Shaping a nanobody against a ferredoxin domain

The starting design is a nanobody modelled against a (2Fe-2S) ferredoxin domain-containing protein from a Planctomycetota bacterium.

Target: MTKLVYVCDGGDCAEKGSVELFETLRAKLAEIDPKEQRLRLRKYPCFGGCEHGINITVWPDRVFYSKITANDLDDVVDNIERDAPRIERLCGHVKPDVEEILWQMLDSPY

Starting nanobody: QVQLVESGGGLVQAGGSLRLSCAASGSISRIFLMGWYRQAPGKQRELVAAITSNGYTVYADSVKGRFTISRDNAKNTVYLQMNSLKPGDTAVYYCNLVQYRGEDLELYWGQGTQVTVSS

Folding the sequences together gives this model.
Amino acid sequence: MTKLVYVCDGGDCAEKGSVELFETLRAKLAEIDPKEQRLRLRKYPCFGGCEHGINITVWPDRVFYSKITANDLDDVVDNIERDAPRIERLCGHVKPDVEEILWQMLDSPY
Amino acid sequence: QVQLVESGGGLVQAGGSLRLSCAASGSISRIFLMGWYRQAPGKQRELVAAITSNGYTVYADSVKGRFTISRDNAKNTVYLQMNSLKPGDTAVYYCNLVQYRGEDLELYWGQGTQVTVSS
């Protein structure tokens, strides 16, 4: 099953380093899925949830990680690839109703 | 491509009401979300309210029960009814819009409208 991995983009996220984090994540995912057949990396526009740092989300797993830094990426990739347990320190920072906006956006992609 | 035009801001006494409007025009595709954000001097921009295309709404805790977001899909317009205004609501209010264009997501912001609540 193909997983969609999203990094928040633009605005405050870019000032916090989301562009560099996106490229680092892309390189790490390419090591384990070079033809992008299992994992697709995308961006979503920052619509106001960025106050809690850079977000990475995974669909259809509906995983929502916040406060991401480059030091977290190996754990995030391992979680995505091996279905490892959720990384609790990165969860729960964004209000559930704000997370729901994202899931509605991703569940209705056209 | 998309232009957002905000209106309805101004000066109002505490306890009063204002209604903000934001009309979208230009290259409208399939709108996912329209919302209102505000920024007071020296503070970060914060979400006030947002409404998705299927009617799901989110409000900041500080405005729940006092502000109501609504939209007119035929006019591509979002409204923010602001009741029981407090001096702490003083800010520049920005409208935004997220839409789908093919597989892409596009984000647009308005230029902002000033709301000033006097004591």

Numbering is sequential along each chain, not by an antibody scheme. The nanobody's CDR1 and CDR2 lie along the target helix bearing Asp97, Ile101 and Gln104, while CDR3 reaches the target's Arg42, Pro45 and Met105. The framework meets the target's Phe47, Gly48 and Lys95.

All structures and outcomes here are computed, without experimental confirmation. Each round changes nanobody residues in the working design, the best so far, and is judged against it. The partners they touch are always the target's.

1. Tyr100 in CDR3 rests on Met105 and Tyr110 and hydrogen-bonds to the Met105 backbone. Does Tyr100 to Arg leave predicted binding unchanged? No, it goes up, and this becomes the working design. Arginine bonds to the backbone of Met105, Leu106 and Ser108, probably suiting the exposed carbonyls at the helix end. In CDR1, Ile31 gains contacts as Phe32 loses them.

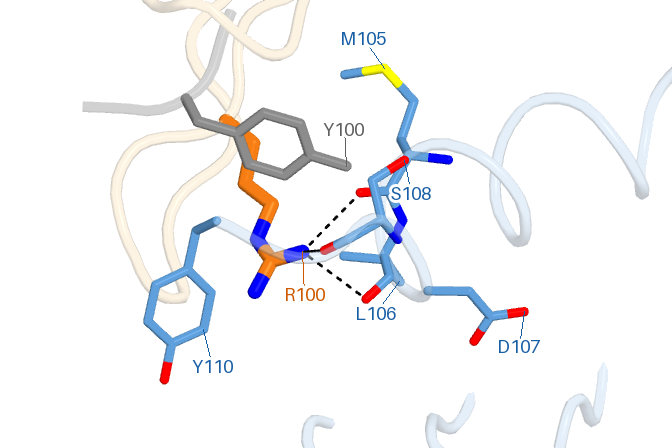
Tyr100 to Arg near the target's Met105, Leu106 and Ser108, with the old side chain overlaid in gray, the new in orange and target residues in blue. Only one of the repeated predictions is pictured each time, with dashes for its possible hydrogen bonds; the text goes by what most predictions agree on, which may be fewer bonds.

2. Now take Phe32 to Asn, Tyr59 to Arg, Val98 to Ala and Leu105 to Gly. Phe32 grazes Met105 and Tyr59 grazes Lys95; Val98 touches Pro45, Phe47 and Met105, and Leu105 touches Tyr44 and Pro45. Is predicted binding better, worse or the same? About the same, so the working design stays. Ala98 keeps only Phe47, but Gly105 makes a backbone hydrogen bond with Lys43, perhaps offsetting lost packing.

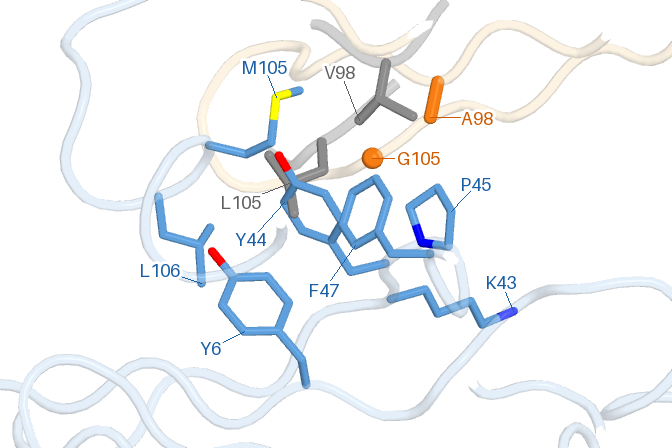
Leu105 to Gly and Val98 to Ala beside the target's Lys43, Pro45 and Phe47.

3. In CDR2, Tyr56 bonds to the Asp97 backbone and lies across Glu100, Ile101 and Gln104, while Val58 touches Asp97 and Ile101. Leu105 and Leu107 share Pro45. Is weaker binding predicted for Tyr56 to Trp, Val58 to Thr, Leu105 to Arg and Leu107 to Trp? Yes, it is expected to be far weaker. No reliable complex emerges, and the blame cannot be divided among the changes.

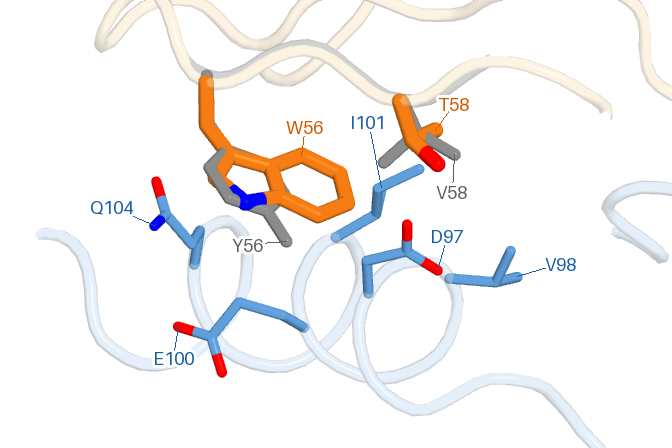
Tyr56 to Trp and Val58 to Thr, laid onto the earlier pose near the target's Asp97 and Ile101.

4. Consider Thr52 to Asn, Ser53 to Gly, Gln99 to Gly and Arg100 to Tyr. Arg100 holds the helix end; the others touch little or nothing. Is this variant predicted at least to match the working design? No, it falls far short, with no dependable placement. Tyr100 was workable at the start, so the other changes probably contribute, perhaps through glycines loosening the loops.

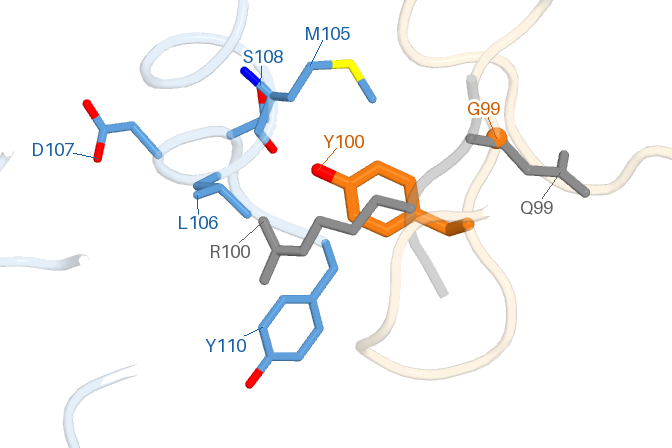
Arg100 to Tyr and Gln99 to Gly, laid onto the earlier pose near the target's Met105 and Leu106.

5. Thr52 in CDR2 only brushes Ile101 and Gln104. Does Thr52 to Val reduce predicted binding? Yes, it does. Valine packs against Gln104, but the nanobody's Ile31 leaves Met105, Ser108 and Tyr110. Since the two side chains are similar in shape, threonine's hydroxyl may matter.

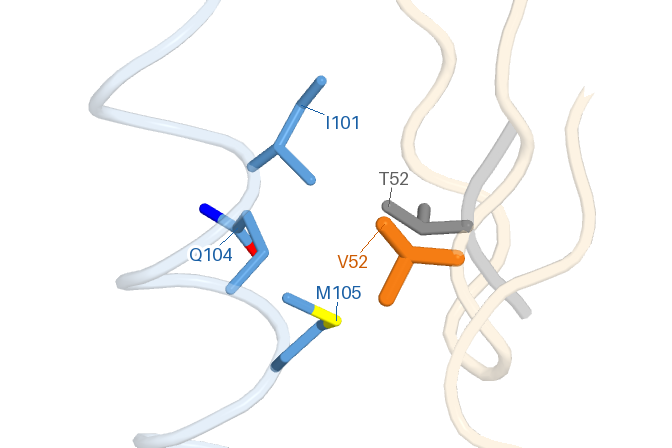
Thr52 to Val beside the target's Ile101 and Gln104.

6. Tyr56 spans the helix from Asp97 to Gln104. Would Tyr56 to Lys hurt the predicted grip? Yes, badly, leaving the binder's position uncertain. Acidic Asp97 and Glu100 might seem to invite lysine, but a flexible chain apparently cannot replace the ring and its hydroxyl.

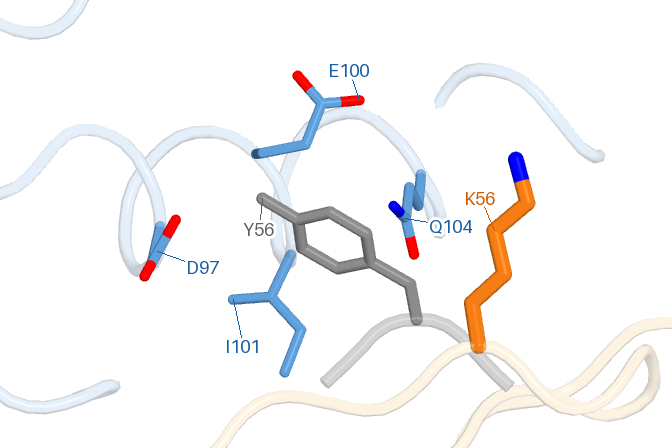
Tyr56 to Lys with the target's Asp97, Glu100, Ile101 and Gln104.

7. Leu105 in CDR3 sits against Tyr44 and Pro45. Does Leu105 to Tyr leave predicted binding unchanged? Yes, essentially, and the change is not kept. Tyrosine trades Tyr44 for Met105, while the nanobody's Phe32 takes over from Ile31 at the interface. These exchanges seem to cancel.

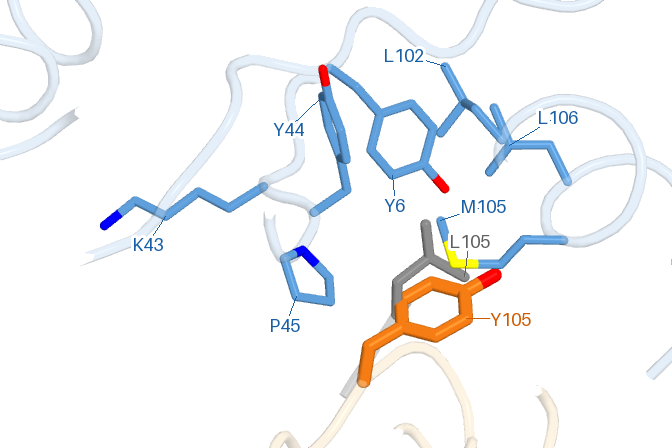
Leu105 to Tyr near the target's Tyr44, Pro45 and Met105.

8. Ile31 touches Met105, Ser108 and Tyr110, Val58 touches Asp97 and Ile101, Arg100 holds the helix end, and Leu107 meets Pro45. With Ile31 to Val, Val58 to Arg, Arg100 to His and Leu107 to Ile, is predicted binding better, worse or the same? Far worse, with no trustworthy arrangement. Histidine lacks arginine's reach, though any of the changes could contribute.

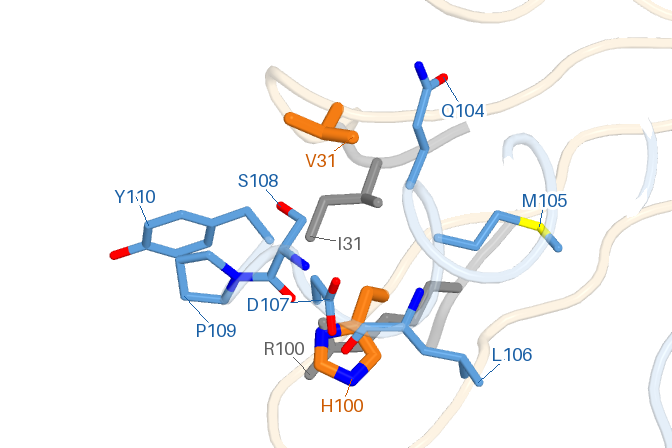
Arg100 to His and Ile31 to Val near the target's Met105, Ser108 and Tyr110.

9. Next come Leu33 to Phe, Val58 to Leu, Glu103 to Gln and Leu105 to Tyr. Leu33 touches Phe47, Ile101 and Met105, and Glu103 forms salt bridges with Arg40 and Arg42. Val58 sits on the helix, Leu105 on Tyr44 and Pro45. Would one anticipate a drop in predicted binding? Yes, it is expected to be weaker. Leu58 adds the target's Val98 and Tyr105 bonds to the Met105 backbone, but Phe33 loses Met105 and Gln103 has only a hydrogen bond to Arg42. The losses may outweigh the gains.

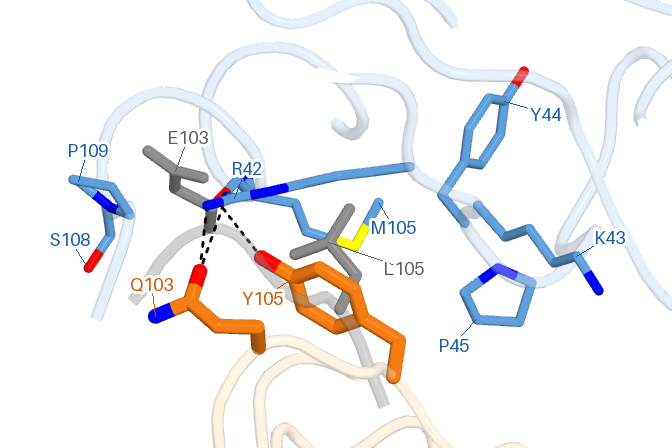
Leu105 to Tyr and Glu103 to Gln near the target's Arg42, Pro45 and Met105.

10. Arg100 bonds to the backbone of Met105, Leu106 and Ser108. Suppose we need a binder as good as the working design: is Arg100 to Gly predicted to clear that bar? No, it misses by far, and no convincing complex forms. Glycine has no side chain to reach the helix end and may also slacken CDR3.

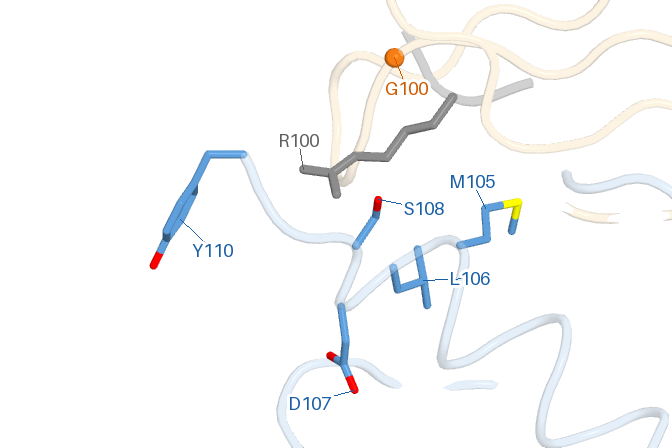
Arg100 to Gly with the target's Met105, Leu106 and Ser108.

11. Gln99 in CDR3 just skims Met105. Does Gln99 to Glu reduce predicted binding? Yes. Glutamate finds no lasting partner, and the nanobody's Ile31 loses its contacts. The added charge may disturb the loops, but the contacts offer no clear explanation.

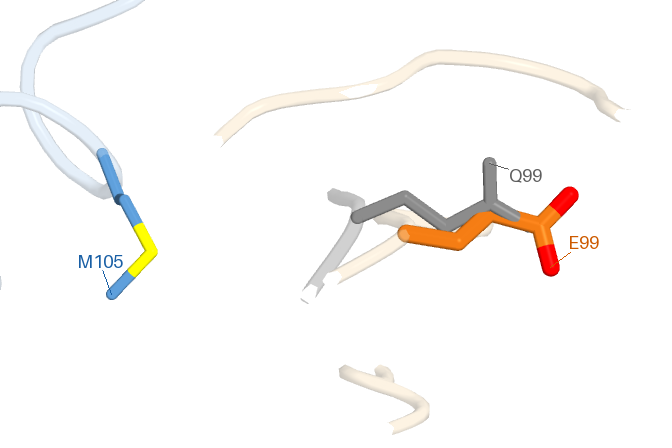
Gln99 to Glu beside the target's Met105.

12. Return to Thr52, in light contact with Ile101 and Gln104. Would Thr52 to Lys hurt the modelled grip? Yes, it would weaken it, despite a new hydrogen bond to Gln104. The nanobody's Ile31 again pulls away. As with valine, more contact here does not help, suggesting that threonine supports the local loop shape.

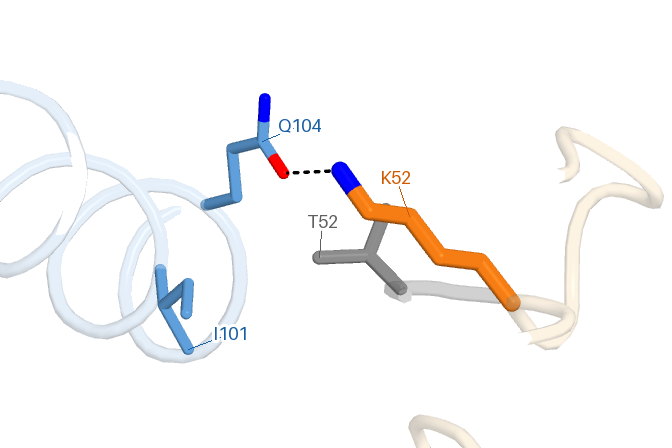
Thr52 to Lys beside the target's Ile101 and Gln104.

13. Tyr56 covers the helix and bonds to Asp97. Does Tyr56 to Ile leave predicted binding unchanged? No, it goes down. Isoleucine merely grazes Gln104, and the nanobody's Arg100 loses its bonds to Met105 and Ser108. Hydrophobicity alone seems a poor substitute for tyrosine's breadth and hydroxyl.

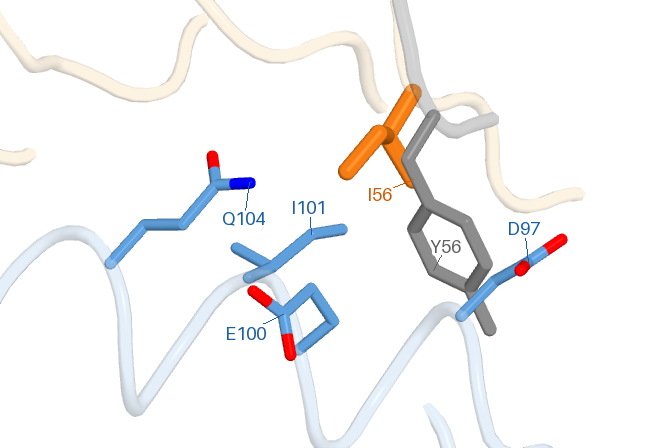
Tyr56 to Ile, with the old binder overlaid, near the target's Asp97, Ile101 and Gln104.

14. Glu103 in CDR3 pairs with Arg40 and Arg42, touches Leu4 and makes a backbone bond to Tyr6. With Glu103 to Gln alone, is predicted binding better, worse or the same? Far worse, without a reliable placement. Losing the salt bridges is a plausible cause, but the same change cost less in round 9's combination, so context seems to matter.

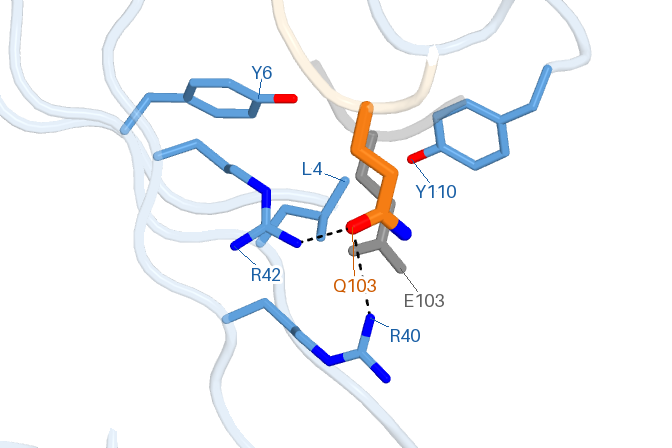
Glu103 to Gln near the target's Tyr6, Arg40 and Arg42.

15. Arg30 in CDR1 makes only glancing contact with Tyr110. Is Arg30 to Ile predicted to bind the target less well? No, comparable binding is expected, and the working design stands. Isoleucine has no consistent partner, so this edge position probably contributes little.

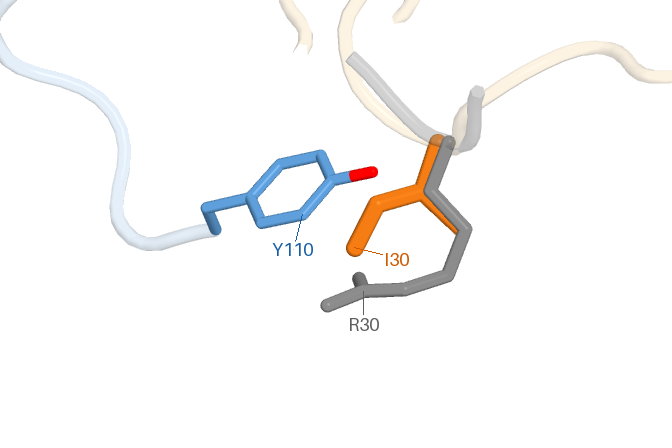
Arg30 to Ile beside the target's Tyr110.

16. Leu105 still rests on Tyr44 and Pro45. Is Leu105 to Phe predicted to meet the working design's standard? Yes, it far surpasses it and is carried forward. The ring keeps both partners and adds Tyr6, Leu102, Met105 and Leu106. It appears to fill a hydrophobic pocket between strands and helix, which leucine underfills and where tyrosine's hydroxyl may be hard to bury.

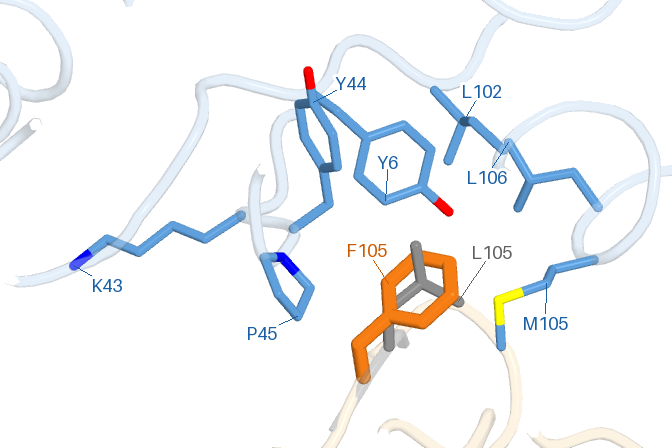
Leu105 to Phe among the target's Tyr6, Tyr44, Pro45, Leu102, Met105 and Leu106.

17. Take Phe32 to Asn, Leu33 to Ile, Glu103 to Lys and Glu106 to Tyr. Phe32 brushes Met105, Leu33 touches Phe47, Ile101 and Met105, Glu103 pairs with Arg40 and Arg42, and Glu106 has no steady partner. Do these changes reduce predicted binding? No, they increase it, and all are kept. Lys103 gives up the salt bridges but retains the Tyr6 backbone bond, packs against Leu4, Arg42 and Trp59, and bonds to the Leu106 backbone. The other positions have the same partners as before, or none. Lysine's reach may compensate, though no single change can take the credit.

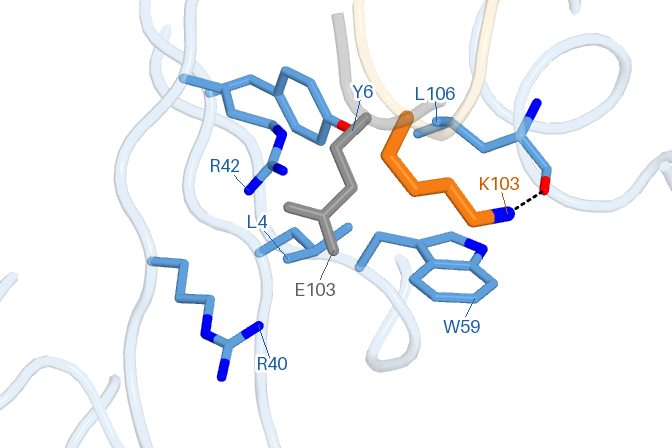
Glu103 to Lys near the target's Leu4, Tyr6, Arg42, Trp59 and Leu106.

The best design overall comes from rounds 1, 16 and 17. Its modelled interface is confident, and it is predicted to bind far better than the start.

Final nanobody: QVQLVESGGGLVQAGGSLRLSCAASGSISRINIMGWYRQAPGKQRELVAAITSNGYTVYADSVKGRFTISRDNAKNTVYLQMNSLKPGDTAVYYCNLVQRRGKDFYLYWGQGTQVTVSS

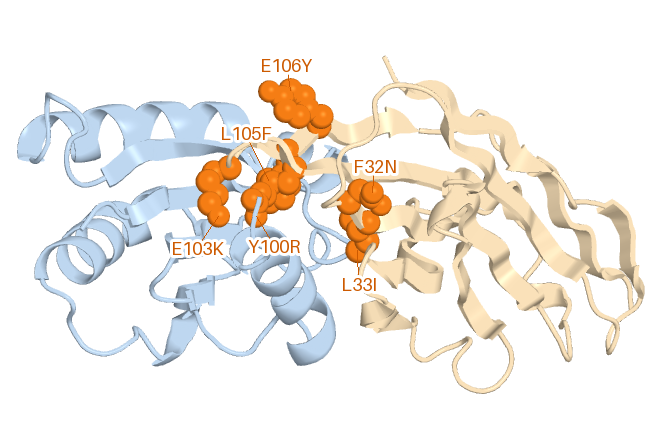
The whole final complex, with the target pale blue, the binder pale orange and side chains that differ from the start as orange spheres.

What does this target want? The predictions favor Phe105 in the hydrophobic pocket around the target's Tyr44 and Leu102, Arg100 donating hydrogen bonds at the helix end, and Tyr56 lying flat along the helix. Around these, the nanobody's aliphatic Ile31, Ile33, Val58 and Val98 cover nonpolar surface, while its Asp61 and Asp104 pair with the target's Lys95 and Arg42.

Position 103 appears to suit a long side chain with polar partners: glutamate, or lysine in the final combination. Positions 30 and 32 look tolerant. The predictions argue against lysine or isoleucine at 56, valine or lysine at 52, glutamate at 99, glycine at 100 and a lone change to glutamine at 103.